Target, a VapC family toxin (type II toxin-antitoxin system) from Micrococcales: MIVLDTNVVSEPLSRVPDQNVLRWIAEHATDLAITSITVAELRFGVQRMTEGRRRDHLAAAVHDLIVGAAERILPFDAEAADTAGRLRARRESVGRLVSAEDTMIAAICLAGGHALATRNTRDFDDAGVELHNPWAD

Starting nanobody, numbered sequentially rather than by an antibody scheme: QVQLVESGGGLVQPGGSLRLSCAASGSILSILVMGWYRQAPGEQRESVASMGLLLNKKYADSVKGRFTISRDNAKNTVALQMNSLKPEDTAVYYCHARLVADGDFGDYWGQGTQVTVSS

In silico complex, binder last:
């Protein structure tokens, strides 16, 4: 499957979504997955917003995405966690540390043999993960 | 000025079929969900079927196996194939979309189309 990082899955929710990204998502829709890490990040982003109409609409959109992804929500399990620890240590040793969330998403991809869709392919080019950049046509 | 326009409603006998169609128009930037709700007299509006961003389909339990939702992303249209219709399916059917237009989120509704299943 192709795992979307949080930025890719968030693009359809933005005020001015990139049309190349939307097209890319539509073309690959049946092969796409998200992670439990992304679920947490999306829910946090919504819940921290000021109460109001915009928050309510975004909450509904995130809810629909999470429920709709269902079996295509990949867990951060023990194998992914072990992989994440190894990946973090290796990248720290060469000065290429990224966020904990991005490391966990990449580790889910490595442990499960999935590709990763991200805008920041350079952040992951040495992680051993097949990469896609939906912003690059 | 997003508009949702339904078509395909009508009168059918029990066991018959209908196909509803809905087209979304206007300055639409992103469609997150399109689908169908229905409302029978004296009842609350209920979700019937929907299709999300990942082409995931959801159906109300009462219509599973009888109704099929499909979407044409190029035309911003959604269709509902309704087979094996029952009198209990009699309702006004509304197209619904959750989308981004003019830089803002919104839920949009069609005017509704009557479906009547009667002998």
């Amino acid at each position: 499957m192709i795992v979307l990082d949080t930025n890719v899955v968030s693009e359809p929710l933005s005020r001015v979504p990139d049309q190349n990204v939307l097209r890319w998502i539509a073309e690959h829709a049946t092969d796409l997955a998200i992670t439990s890490i992304t679920v947490a990040e999306l829910r946090f982003g919504v819940q921290r917003m000021t109460e109001g109409r915009r928050r309510d609409h975004l909450a509904a959109a995130v809810h629909d995405l999470i429920v709709g992804a269902a079996e295509r929500i990949l867990p951060f399990d023990a194998e992914a966690a072990d992989t994440a620890g190894r990946l973090r240590a290796r990248r720290e040793s060469v000065g290429r540390l990224v966020s904990a969330e991005d490391t966990m998403i990449a580790a889910i991809c490595l442990a499960g043999g999935h590709a990763l869709a991200t805008r920041n392919t350079r952040d992951f080019d040495d992680a051993g993960v097949e990469l896609h950049n939906p912003w690059a046509d | 000025q997003v508009q949702l326009v339904e078509s395909g409603g009508g009168l059918v006998q029990p066991g018959g079929s209908l196909r509803l169609s809905c087209a979304a128009s206007g300055s639409i930037l992103s469609i997150l969900v399109m689908g169908w709700y229905r409302q029978a007299p004296g009842e609350q509006r209920e979700s019937v079927a929907s299709m999300g961003l990942l082409l995931n389909k959801k159906y109300a339990d009462s219509v599973k196996g009888r109704f099929t939702i499909s979407r044409d992303n190029a035309k911003n249209t959604v269709a509902l194939q309704m087979n094996s219709l029952k009198p209990e399916d009699t309702a006004v059917y509304y197209c619904h979309a959750r989308l981004v237009a003019d830089g803002d989120f919104g839920d949009y509704w069609g005017q509704g189309t009557q479906v009547t299943v009667s002998s």

The site was a mostly helical face of the toxin. The binder's CDR1 lay by target P12 and L13, its CDR2 reached a nonpolar patch around target I25, L65 and A69, and its CDR3 met charged target residues R15, R54 and D64. All structures and binding effects here are computed estimates, untested by experiment.

The first variant, S30T/G106N, scored below the starting design. In CDR1, S30 had hydrogen-bonded to the backbone of target P12, whereas threonine only packed against target P12 and L22. In CDR3, N106 merely grazed target R53 and H57. The lost hydrogen bond was a plausible cost, though neither change was tested alone.

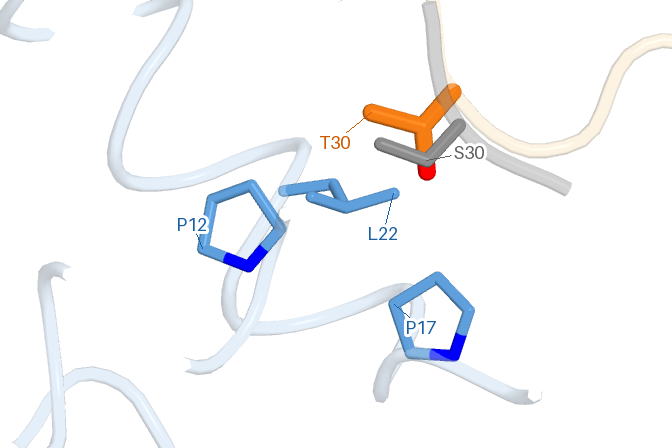
S30T beside target P12, P17 and L22, with the old side chain gray, the new one orange and target residues blue. Here and below, any dashes link polar atoms that lie close in one sampled model; the text counts only contacts that most of the models share.

I28D/V33T/N56D was predicted to boost binding and became the incumbent. In CDR1, D28 brushed target Q19 where isoleucine had made no steady contact, and T33 touched target D64 less than valine had. In CDR2, D56 lay against target G68 just as asparagine had. Elsewhere, binder G103 gained a backbone hydrogen bond to target R54, while binder L29 let go of target P17 and Q19. These mixed shifts did not clearly explain the gain.

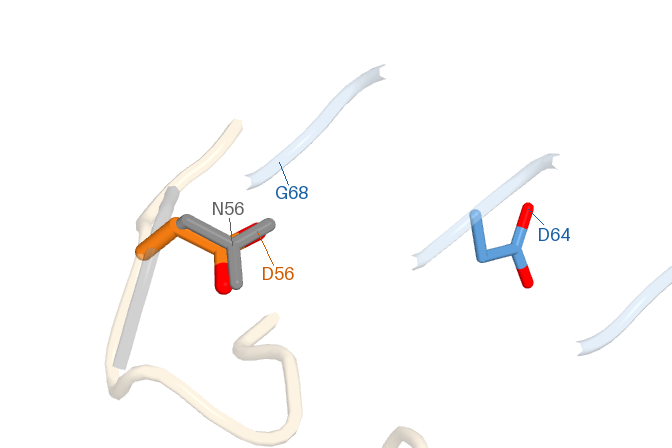
N56D with target D64 and G68.

With L53G/D107Y, predicted binding diminished sharply, and no reliable pose emerged. L53 in CDR2 had packed against target P12 and I25, while D107 in CDR3 had only skimmed target H57. Glycine removes the side chain and loosens the backbone, so the loss of a hydrophobic anchor was a likely cause, although the bulky tyrosine may have contributed.

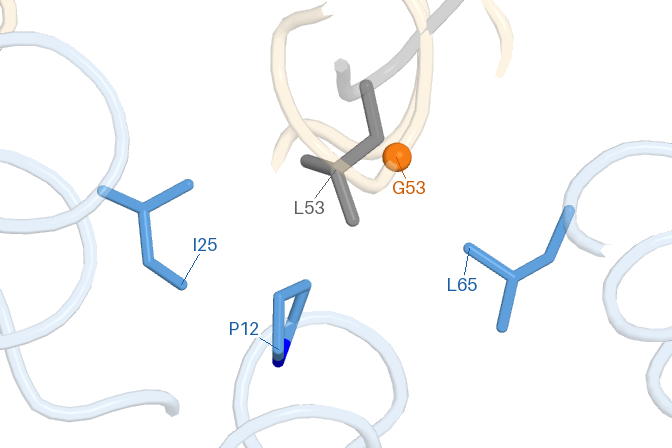
L53G with target P12, I25 and L65.

D104E scored about level with the incumbent and was not kept. The longer CDR3 side chain formed a salt bridge with target R15 in place of the one with target R54. With an arginine available either way, one ion pair apparently substituted for the other.

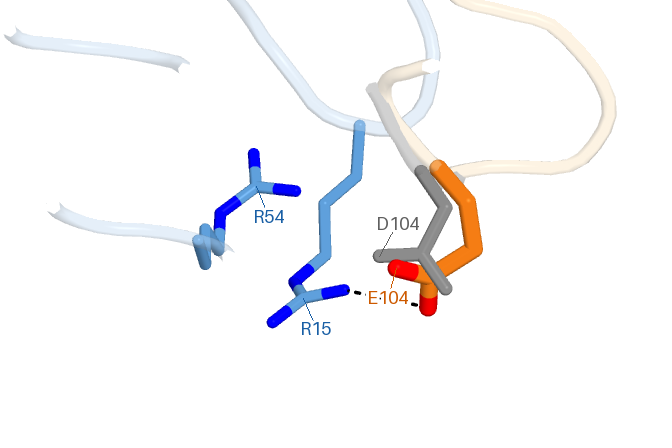
D104E with target R15 and R54.

L55A scored above the incumbent and replaced it. This CDR2 leucine had rested on target A29, and alanine only lightly touched target A29 and T30. Binder N73 now packed against target A26 and binder D104 added a salt bridge to target R15, though binder L54 lost its packing on target R72. The smaller side chain may have let the nanobody settle more comfortably against the helix.

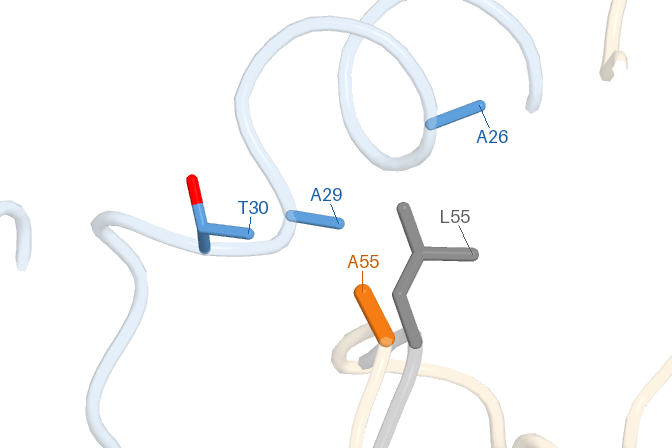
L55A with target A26, A29 and T30.

S30L/D56L/R98V was predicted to diminish binding greatly. L30 packed against target P12 and P17 but had no hydroxyl for serine's hydrogen bond. L56 extended the contact with target G68 to A69. In CDR3, V98 touched target H57 and gave up arginine's salt bridge to target D64, which binder K58 picked up. The pose shifted, pulling binder L32 off target P12 and L13, and binder L53 off target I25. The added hydrophobic contacts seemingly could not make up for those lost.

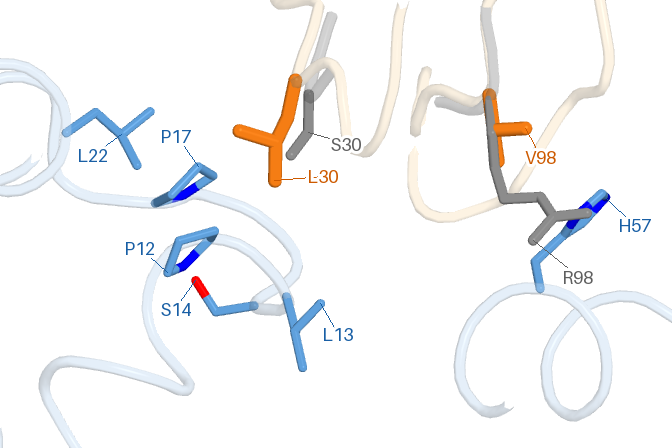
S30L and R98V with target P12, L13, S14, P17, L22 and H57, the old binder superposed on the new pose.

L53T/D56H/D104Y also scored far below the incumbent. The shorter, more polar T53 barely reached target P12 and I25, where leucine had packed. H56 kept the contact with target G68. Y104 found no steady partner, forfeiting the salt bridges to target R15 and R54. Either the thinner packing or the missing charge could have accounted for the drop.

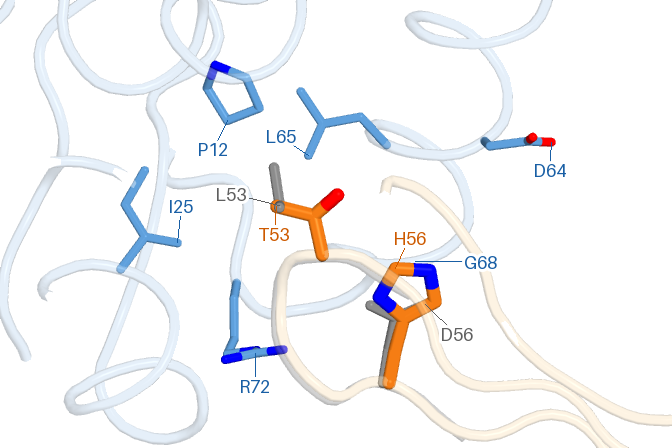
L53T and D56H with target P12, I25, D64, L65, G68 and R72.

T33R/R98F was predicted to boost binding and was carried forward. T33 had hardly touched target D64, but R33 packed against it and formed a salt bridge. F98 surrendered the old arginine's bridge to that same aspartate and packed on target A61. Binder K58 also paired with target D64. In effect, the positive charge moved from CDR3 to CDR1, and an aromatic ring covered a small nonpolar residue. The changes looked complementary, but their separate contributions were unknown.

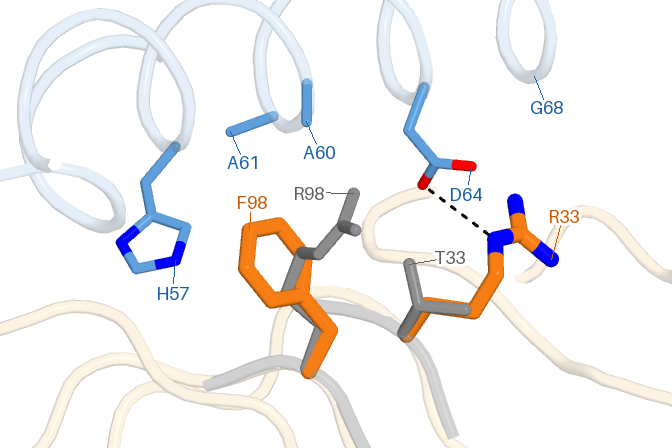
T33R and R98F with target H57, A60, A61, D64 and G68.

D28Y/V100Y scored below the new incumbent. D28 had by now come to pack against target Q19, which tyrosine only grazed. In CDR3, Y100 pressed against target S14 and R15, where valine had made glancing contact. Meanwhile binder S30 lost target P17 and L22, and binder L32 lost target P12. Despite some new contacts elsewhere, the added bulk may have unseated CDR1.

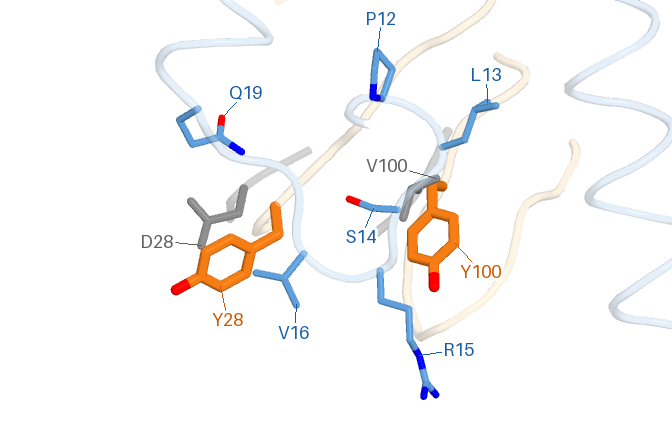
D28Y and V100Y with target P12, L13, S14, R15, V16 and Q19.

For R33F/L54E/V100I, predicted binding fell steeply, and the complex could not be modelled with confidence. Phenylalanine could not reproduce R33's salt bridge to target D64. L54 in CDR2 had nestled among target L32, L65 and A69, a nonpolar setting in which a glutamate would be costly to bury. V100I was a milder change at a lightly engaged position, making the other two the likelier causes.

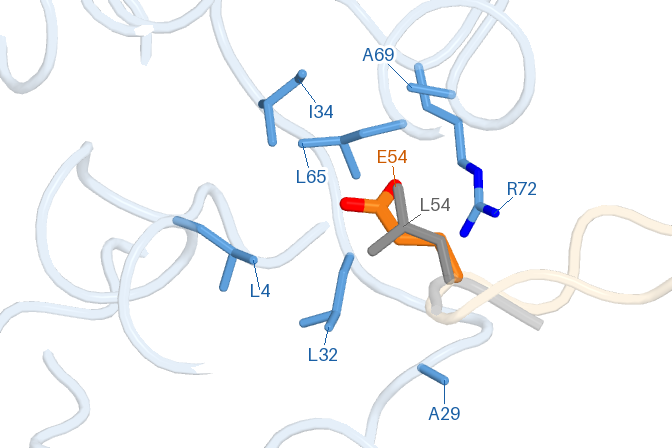
L54E superposed on the earlier design's pose, with target L4, A29, L32, I34, L65, A69 and R72.

S30N/R33P/D104S scored far below the incumbent, again without a dependable pose. The original residues had supplied the hydrogen bond to target P12, a salt bridge to target D64, and bridges to target R15 and R54, respectively. Asparagine can hydrogen-bond but is larger than serine, and the other replacements carry no charge. Several polar anchors were probably disturbed at once.

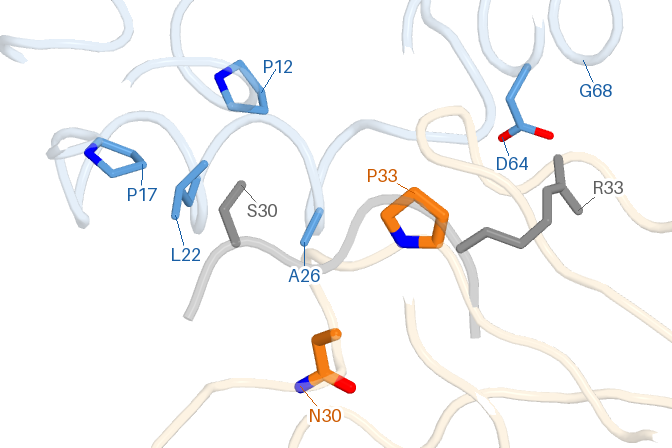
S30N and R33P superposed on the earlier design's pose, with target P12, P17, L22, A26, D64 and G68.

A large loss of binding was predicted for S30L/A55V/F98Y, which likewise had no trustworthy pose. Leucine again removed the hydroxyl that bonded to target P12. Valine added bulk near target A29 and T30, and tyrosine put a polar group on the ring that had covered target A61. S30L had appeared in an earlier low-scoring variant, which made it a suspect without proving the case.

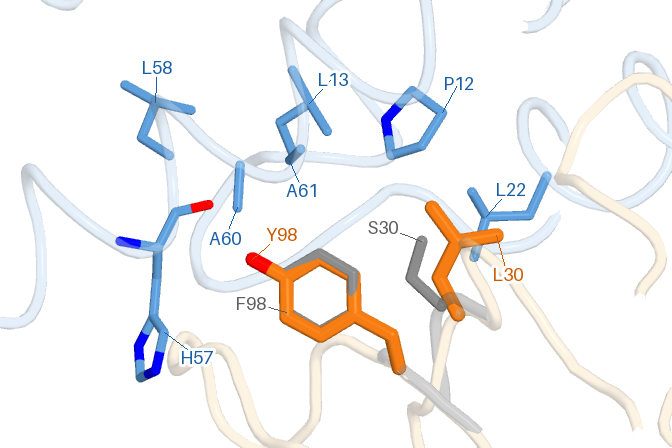
S30L and F98Y superposed on the earlier design's pose, with target P12, L13, L22, H57, L58, A60 and A61.

L32K alone was predicted to diminish binding severely. Like the CDR1 leucine, lysine packed against target P12 and L13, and it even added a hydrogen bond to the P12 backbone. However, binder S30 lost its packing on target P12 and P17, and binder D104 lost its bridge to target R54. The likely lesson was that one extra hydrogen bond did not pay for placing a charge against a hydrophobic surface.

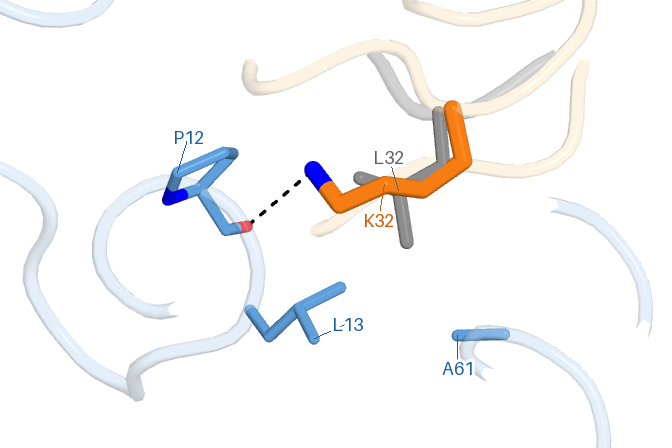
L32K with target P12, L13 and A61.

D28T/R33P/K57I scored well below the incumbent, by a large margin. T28 only brushed target Q19, P33 lost the grip on target D64, and position 57 in CDR2 had no steady contact before or after. Binder I31 moved onto target P12, L22 and I25, while binder S30 lost its hydrogen bond. Proline may have both removed an ion pair and reshaped CDR1, though its effect was not isolated.

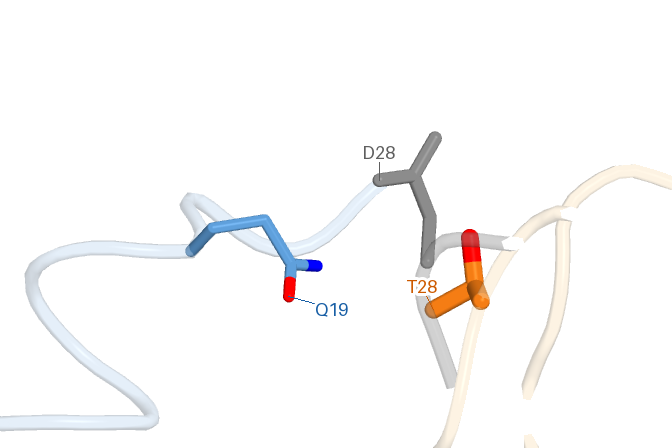
D28T with target Q19.

D28S left predicted binding essentially unchanged, and the incumbent stayed. Serine touched target Q19 more lightly than aspartate had, and binder S30 lost its packing on target P12. Neither the charge at position 28 nor its close contact with target Q19 appeared essential.

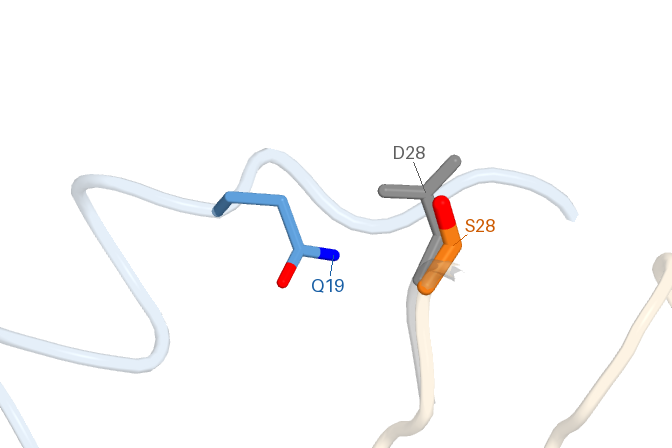
D28S with target Q19.

The best design overall carried I28D/V33R/L55A/N56D/R98F. It scored far above the start and had a confidently predicted interface.

Final nanobody: QVQLVESGGGLVQPGGSLRLSCAASGSDLSILRMGWYRQAPGEQRESVASMGLLADKKYADSVKGRFTISRDNAKNTVALQMNSLKPEDTAVYYCHAFLVADGDFGDYWGQGTQVTVSS

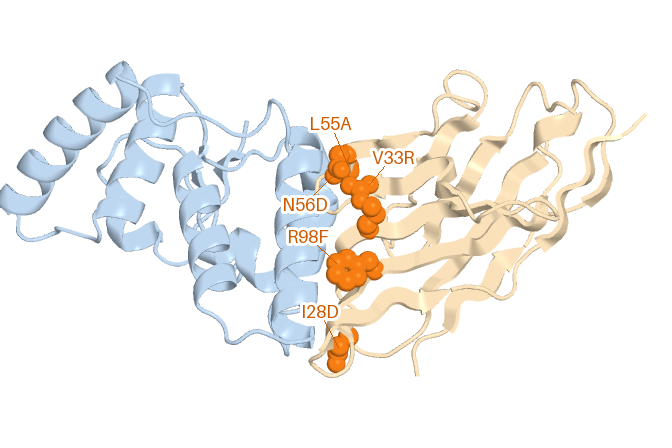
The final complex, with the target pale blue, the binder pale orange and side chains that differ from the start as orange spheres.

The predictions favored a binder with hydrophobic anchors and well-placed charges. Binder L32 and L53 covered target P12, L13 and I25, and binder L54 filled the patch at target L32, L65 and A69. Binder F105, never varied, packed against target L13, R54, H57 and L58. Among the anchors, only L32 was changed on its own, so the evidence for nonpolar character was firmest there.

The favored charges were positive at binder 33 and 58, facing target D64, and negative at binder 104, where aspartate or glutamate could meet target R15 or R54. Phenylalanine at binder 98 suited target A61 when accompanied by R33. Small residues fared best at binder 30, where serine bonded to the target P12 backbone, and at 55, where alanine scored above leucine. Binder 28 accepted aspartate or serine. The predictions argued against charge at binder 32 and, less directly, against charge at 54, a shortened side chain at 53, a larger one at 30, proline at 33 and loss of the acid at 104.